# Design review of a nanobody against a RelE/StbE family toxin

The target was an addiction module toxin of the RelE/StbE family.

Target sequence: MMELHWTTHAIQDREAIYDYIEANNPSAALALDELFAEKAARLINQPSLGRPGRVPGTREWVAHQNYILVYDVVGRSVRMLRILHAARQWPP

Starting nanobody, numbered sequentially along the chain: EVQLVESGGGLVQPGGSLRLSCAASGFTLSSYNMGWFRQAPGQEREFVAWIERIGGLKYYSDSAKGRFTISRDNAKNTVYLQMNSLKPEDTGVYFCAKARGISIGSLSKLSWGQGTQVTVSS

Folding the sequences together gives this model.
Amino acid sequence: MMELHWTTHAIQDREAIYDYIEANNPSAALALDELFAEKAARLINQPSLGRPGRVPGTREWVAHQNYILVYDVVGRSVRMLRILHAARQWPP
Amino acid sequence: EVQLVESGGGLVQPGGSLRLSCAASGFTLSSYNMGWFRQAPGQEREFVAWIERIGGLKYYSDSAKGRFTISRDNAKNTVYLQMNSLKPEDTGVYFCAKARGISIGSLSKLSWGQGTQVTVSS
Repeated sequence: MMELHWTTHAIQDREAIYDYIEANNPSAALALDELFAEKAARLINQPSLGRPGRVPGTREWVAHQNYILVYDVVGRSVRMLRILHAARQWPP
Repeated sequence: EVQLVESGGGLVQPGGSLRLSCAASGFTLSSYNMGWFRQAPGQEREFVAWIERIGGLKYYSDSAKGRFTISRDNAKNTVYLQMNSLKPEDTGVYFCAKARGISIGSLSKLSWGQGTQVTVSS
């Protein structure tokens, strides 16, 4: 059975996004963060939903209109690596 | 009345174990993200462990990884922190906290219990 793991960087990305949106719209911030958690959980059963990512060995899933989930699969783990704004250049 | 009540702290020798409990009342535990934080004298509260409401995923600080385990029992409305291989630097007051969103670095967005003292000393 696959396991889901959120790396420190991915958690920092989630918190930064949450804090930015909550400043003006607490309900939207919460809904979006819950969406990230729900979408990431789907990767446990469907790890191929993302396409090969811009960094070799990673995959990217446009799970929201404005955000991309970056992850990889190592052994039994789906590892959430980053959450990027869709227009953002990454890696810098 | 919304309350978080920590218990299970105490004095323990290095290498020992403690299990902290956080009894929640006045709200449904499964509706919130929950965490444990600690505060040593003269320092700010620091993150220890977190458990998400959705999916039950767990996160740990670098100092807690491999030694501490957060868990929740929604039927008992209680969150636990199992602490093994305790070290003197783990000494402090341990606080249970709840939040609607992810709030590991934003301490002002958390709702806190009163704390339970953990002392690790020879």

All structures and binding outcomes here were predicted computationally, and none came from an assay.

## R100->H/G101->E/I104->R

In the binder's CDR3, R100 rested against target L30, G101 grazed Y18 and L30, and the I104 backbone hydrogen-bonded to E15. The design ranked far lower than the starting nanobody, which remained the baseline. No reliable pose emerged, though glutamate at 101 may have fitted poorly so close to an acidic surface.

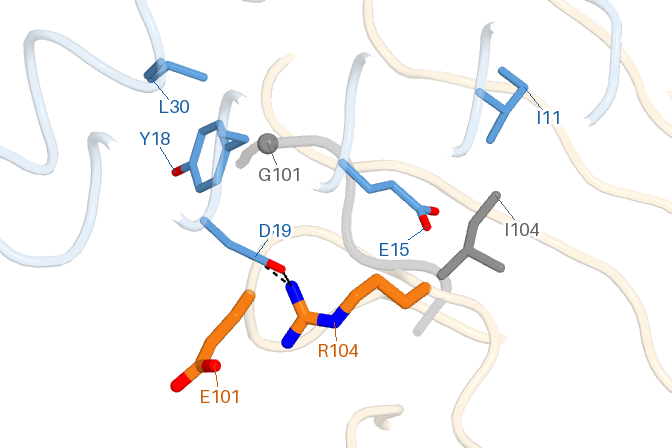
I104->R and G101->E are shown near target I11, E15, Y18 and L30, with old side chains gray, new ones orange and target residues blue. Each close-up shows one of several predicted models, with close polar atoms joined by dashes; the text follows the consensus of the predictions, so the two can differ.

## G105->Y/S106->N/L107->Q

The backbones of CDR3 residues G105 and S106 hydrogen-bonded to target E15, S106 also bonded to D19, and L107 had no lasting contact. Together the swaps were predicted to improve binding, and all three entered the baseline. The hydrogen bonds survived, and Y105 lay across target T8, I11, Q12 and E15, although binder I102 left Y18. The ring's added coverage of this helix probably contributed.

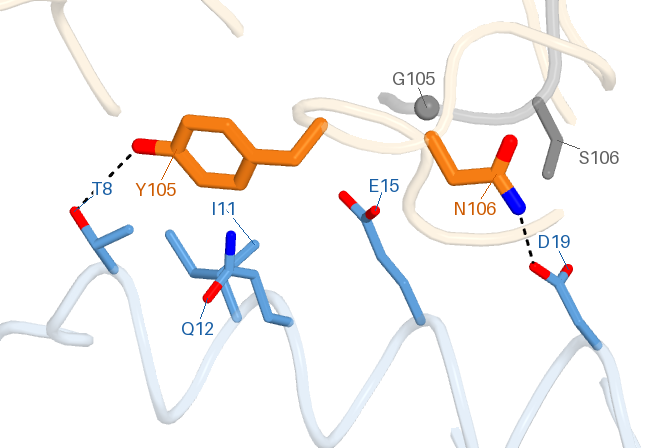
G105->Y and S106->N appear with target T8, I11, Q12, E15 and D19.

## I54->L/I104->Q

I54 in CDR2 leaned on target E34, while I104 touched I11 and bonded through its backbone to E15. This pair ranked far below the baseline. The complex could not be modelled with confidence, but polar glutamine may have been a poor partner for hydrophobic I11.

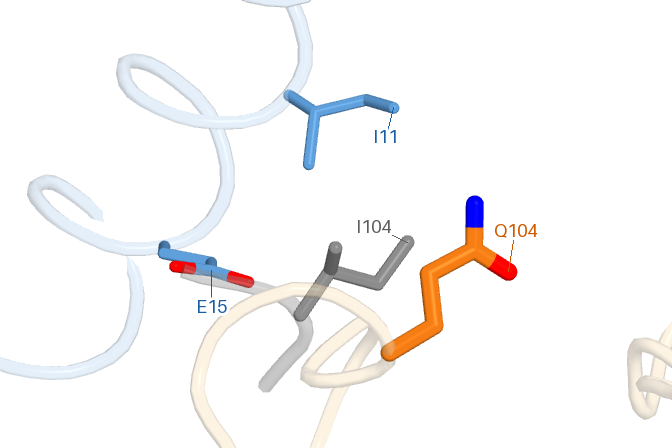
I104->Q is shown beside target I11 and E15.

## Y59->N/I102->Q/Y105->Q

Y59 in CDR2 contacted target W6 and I11 and hydrogen-bonded to R14. In CDR3, I102 sat against target I11, R14 and E15, and Y105 covered the adjoining helix surface. The swaps were predicted to impair binding severely. No dependable pose remained, plausibly because amides could not replace the hydrophobic surface surrounding I11.

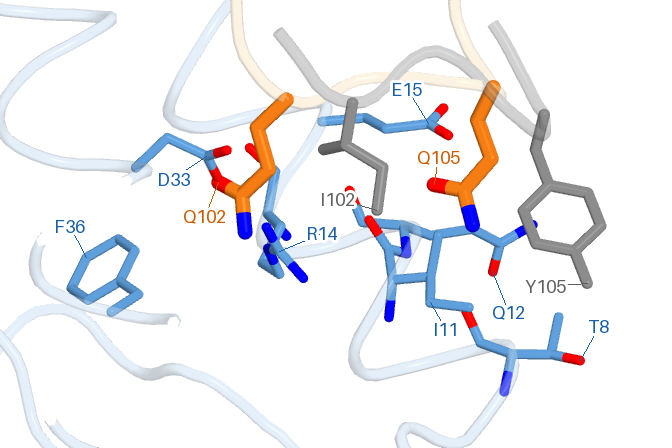
I102->Q and Y105->Q are overlaid on the baseline pose near target T8, I11, R14 and E15.

## S103->F/Y105->F

S103 in CDR3 only brushed target E15, whereas Y105 spanned T8, I11, Q12 and E15. The ranking hardly moved, and the baseline stayed. F105 kept those contacts, suggesting that the hydroxyl was dispensable. F103 reached target E15 and Y18, a gain perhaps offset as binder Y59 lost its bond to R14 and I102 its contact with E15.

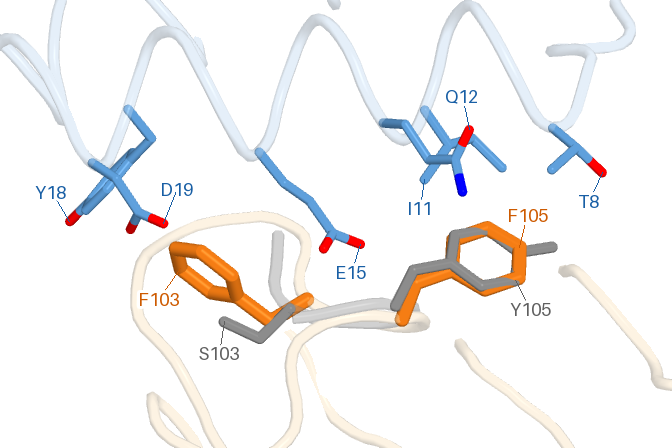
Y105->F and S103->F are drawn with target I11, Q12, E15 and Y18.

## Y59->G/G101->S

Binder Y59 engaged target W6, I11 and R14, and G101 lay at the edge of Y18. The design fell far down the ranking. Its placement was uncertain, and either losing the ring or crowding position 101 could have been responsible.

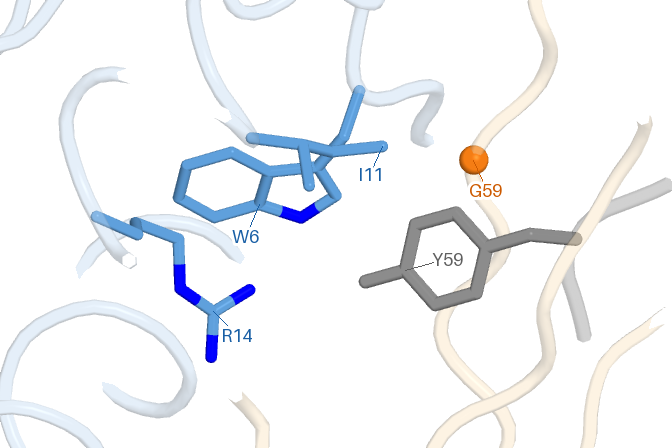
Y59->G is shown with target W6, I11 and R14.

## I102->N/Y105->S

Binder I102 and Y105 both pressed against the target helix around I11 and E15. Swapping them was predicted to impair binding. The model gave no trustworthy pose, but small polar side chains probably covered this surface less well.

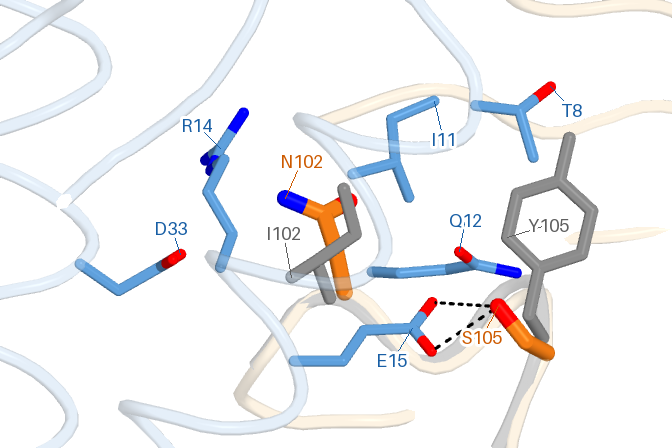
Y105->S and I102->N appear beside target T8, I11, R14 and E15.

## S103->T/I104->L/Y105->D

Binder S103 skimmed target E15, while I104 and Y105 touched I11 and made backbone hydrogen bonds to E15. The resulting design ranked much lower. With no convincing pose, the cause stayed open, although aspartate at 105 would both remove the ring and bring negative charge near E15.

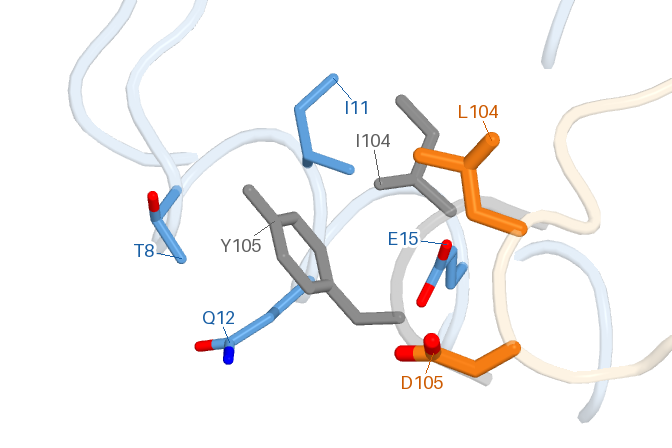
Y105->D and I104->L are shown with target T8, I11, Q12 and E15.

## K58->T/K109->R

K58 in CDR2 had no stable contact, and K109 in CDR3 formed salt bridges with target D19 and E22. This design ranked higher and became the baseline. R109 kept the bridges and also lay against Y18 and E22, while T58 stayed off the target. Binder I102 gained packing and a backbone hydrogen bond with target D33, and L57 met L4, though Y59 left I11. Arginine's broad charged group may have suited the acidic patch, but neither swap was tested alone.

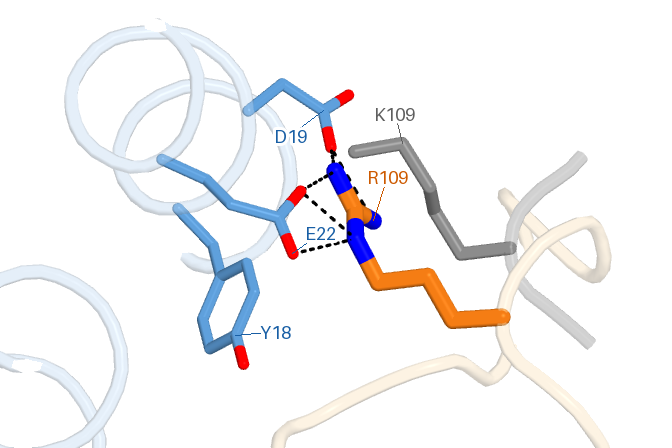
K109->R is drawn beside target Y18, D19 and E22.

## L57->A/R109->K

L57 in CDR2 touched target L4, and R109 engaged Y18, D19 and E22. Predicted binding was essentially unchanged, and neither swap was kept. A57 still reached L4 and K109 reproduced arginine's contacts, while binder Y59 shifted from W6 and R14 to T8. Either positive residue therefore seemed workable at 109, weakening the case that arginine alone drove the previous gain.

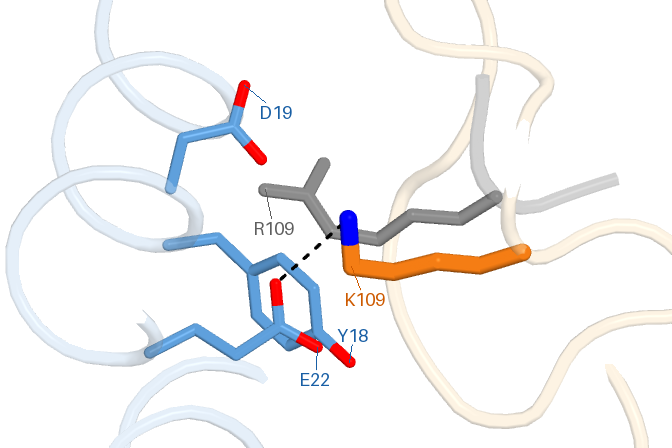
R109->K is shown with target Y18, D19 and E22.

## Y105->G/R109->K

Binder Y105 covered the target helix from T8 to E15 and hydrogen-bonded to T8, while R109 met Y18, D19 and E22. Restoring the starting residues lowered the ranking. G105 retained only the backbone bond to E15, K109 only its salt bridges, and binder I104 lost target I11. Since lysine had just been tolerated, the missing ring was the likelier cause.

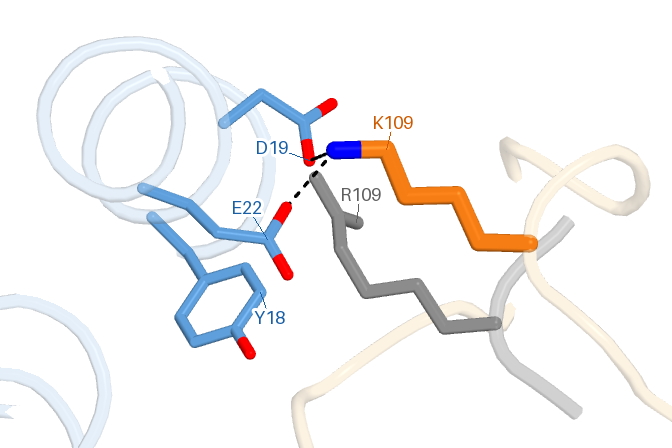
R109->K appears next to target Y18, D19 and E22.

## E52->S/R109->I

E52 in CDR2 formed a salt bridge with target R14, as R109 did with D19 and E22. A large loss of binding was predicted. The nanobody could not be placed reliably, which suggested a need for charge pairing at one or both sites.

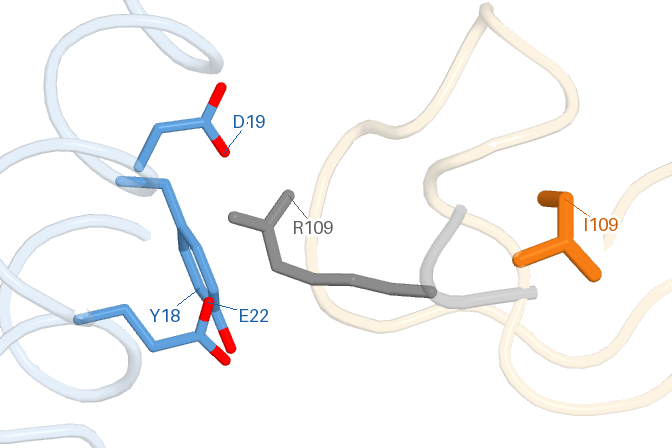
R109->I is overlaid on the baseline pose beside target Y18, D19 and E22.

## R53->I/L57->F

In CDR2, R53 formed a salt bridge with target E34, and L57 rested on L4. The design ranked above the baseline, and both swaps were carried forward. I53 made no persistent contact, but F57 settled against target H5, W6 and I11. Binder I54 moved from E34 to A37, and Y59 from W6 and R14 to T8 and I11. The new ring may have helped by spanning strand and helix, and the R53 bridge appeared dispensable.

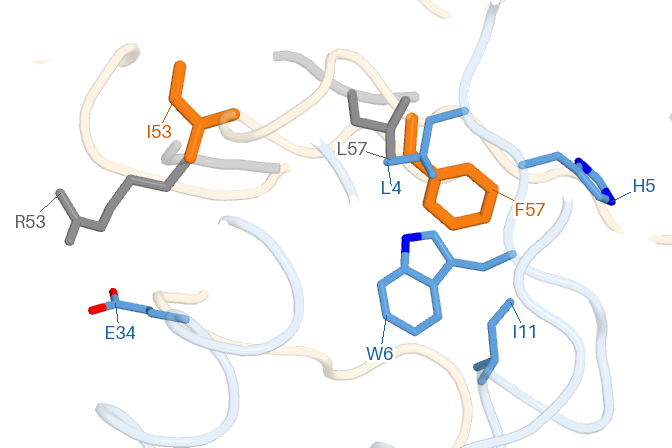
L57->F and R53->I are shown with target L4, H5, W6, I11 and E34.

## E52->D/Y105->K

Binder E52 paired with target R14, and Y105 lay over I11, Q12 and E15. These swaps were predicted to impair binding. D52 preserved the salt bridge, but K105 kept only its backbone bond, and binder F57 and I104 both lost I11. Reduced hydrophobic coverage seemed the likeliest explanation.

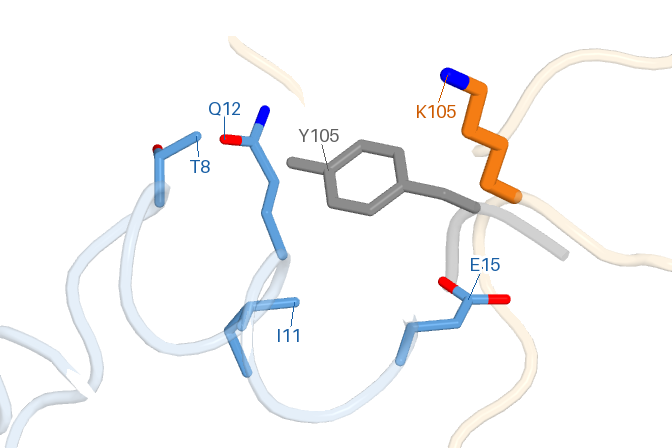
Y105->K is drawn with target T8, I11, Q12 and E15.

## F57->L/N106->S

Binder F57 contacted target H5, W6 and I11, and N106 hydrogen-bonded to E15 and D19. Reverting both gave a lower-ranked design. S106 maintained those bonds, whereas L57 retreated to L4 and Y59 exchanged T8 and I11 for W6. That pattern pointed tentatively to the loss of phenylalanine.

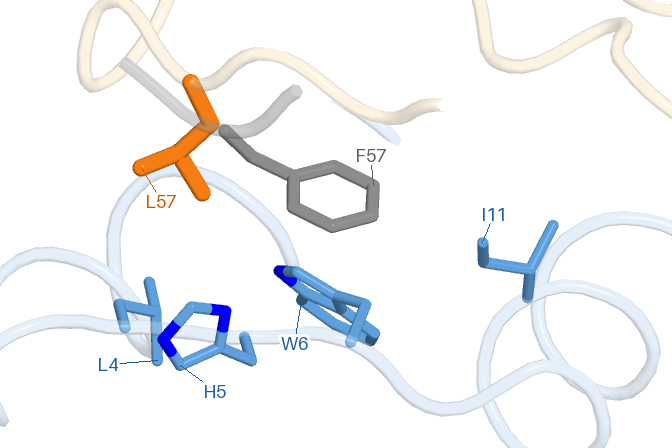
F57->L appears beside target L4, H5, W6 and I11.

## I102->W/R109->L

Binder I102 nestled among target I11, R14, E15 and D33, while R109 bridged to E15, D19 and E22 and touched Y18. Predicted binding suffered greatly. W102 contacted W6, I11 and R14 but lost E15 and D33, and L109 kept only Y18. Excess bulk at 102 and lost charge at 109 were both plausible causes.

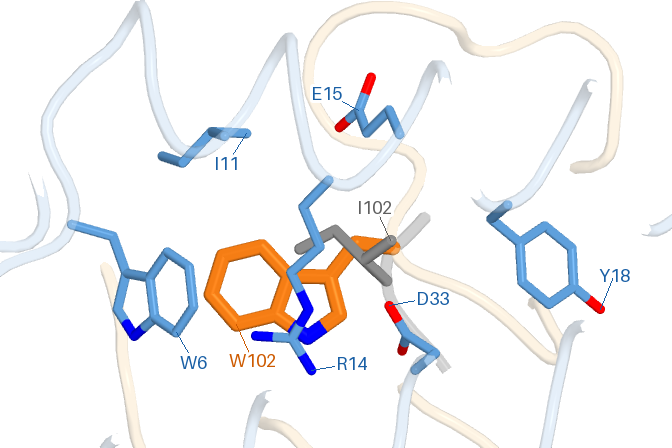
I102->W is shown among target W6, I11, R14, E15 and D33.

## G55->Q/I102->Q

G55 in CDR2 lightly touched target L4, A41 and I44, and I102 occupied its site between I11 and D33. The pair ranked far lower. Q55 met A41, and binder F57 abandoned H5, W6 and I11 for L4, A41 and I44. Q102 kept most contacts but no longer packed against D33. Either the displaced ring or a polar group beside I11 might have explained the drop.

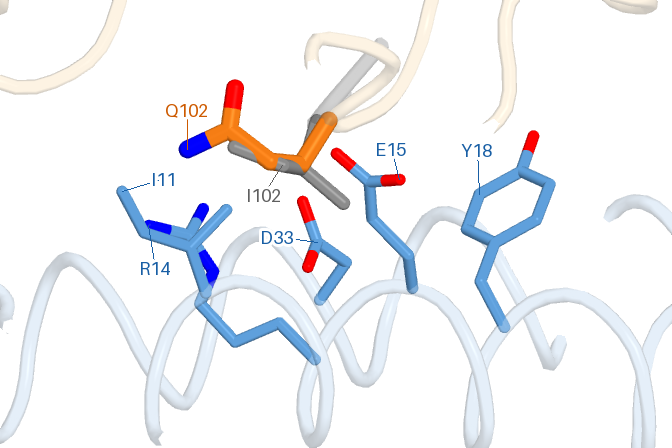
I102->Q is drawn with target I11, R14, E15, Y18 and D33.

## F57->L/Y105->G/R109->K

Binder F57 and Y105 both contacted target I11 and its surroundings, and R109 paired with E15, D19 and E22. The triple reversion was predicted to impair binding sharply. L57 touched only L4, G105 kept only its backbone bond, and K109 held D19 and E22 but not E15. Removing both rings probably accounted for much of the loss.

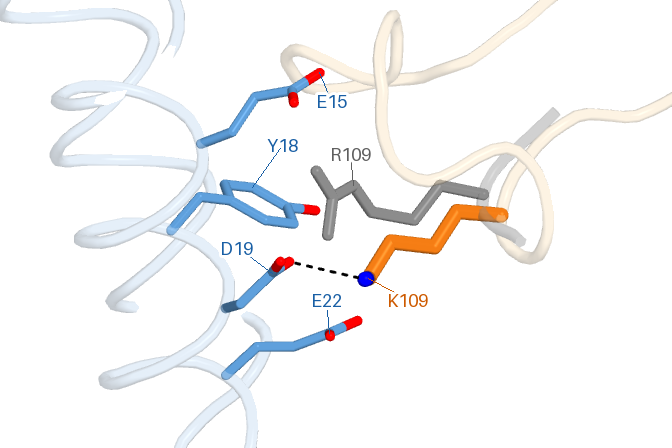
R109->K is shown beside target E15, Y18, D19 and E22.

## The final design and what the target favored

The best design carried R53->I/L57->F/K58->T/G105->Y/S106->N/L107->Q/K109->R. It ranked far higher than the start, and its interface was predicted with moderate confidence.

Final sequence: EVQLVESGGGLVQPGGSLRLSCAASGFTLSSYNMGWFRQAPGQEREFVAWIEIIGGFTYYSDSAKGRFTISRDNAKNTVYLQMNSLKPEDTGVYFCAKARGISIYNQSRLSWGQGTQVTVSS

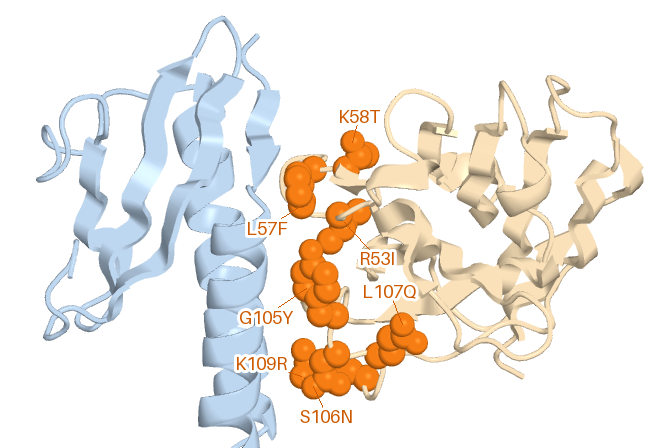
The whole final complex is shown with the target pale blue, the binder pale orange and side chains that differ from the start as orange spheres.

The predictions favored hydrophobic coverage around target I11, supplied by binder F57, Y59, I102, I104 and an aromatic residue at 105, either tyrosine or phenylalanine. Around that core they favored an acidic residue at 52 facing target R14, and arginine or lysine at 109 facing D19 and E22. The backbone of binder residues 104 to 106 held target E15, and a small polar side chain at 106 bonded to D19. Binder positions 53, 58 and 107 made no steady contact in the final model.

Designs fared worse when they lost the ring at 59 or 105, put polar residues or tryptophan at 102, altered G101 or I104, or removed the charge at 109. Because every design combined swaps, these preferences remained inferences about individual positions.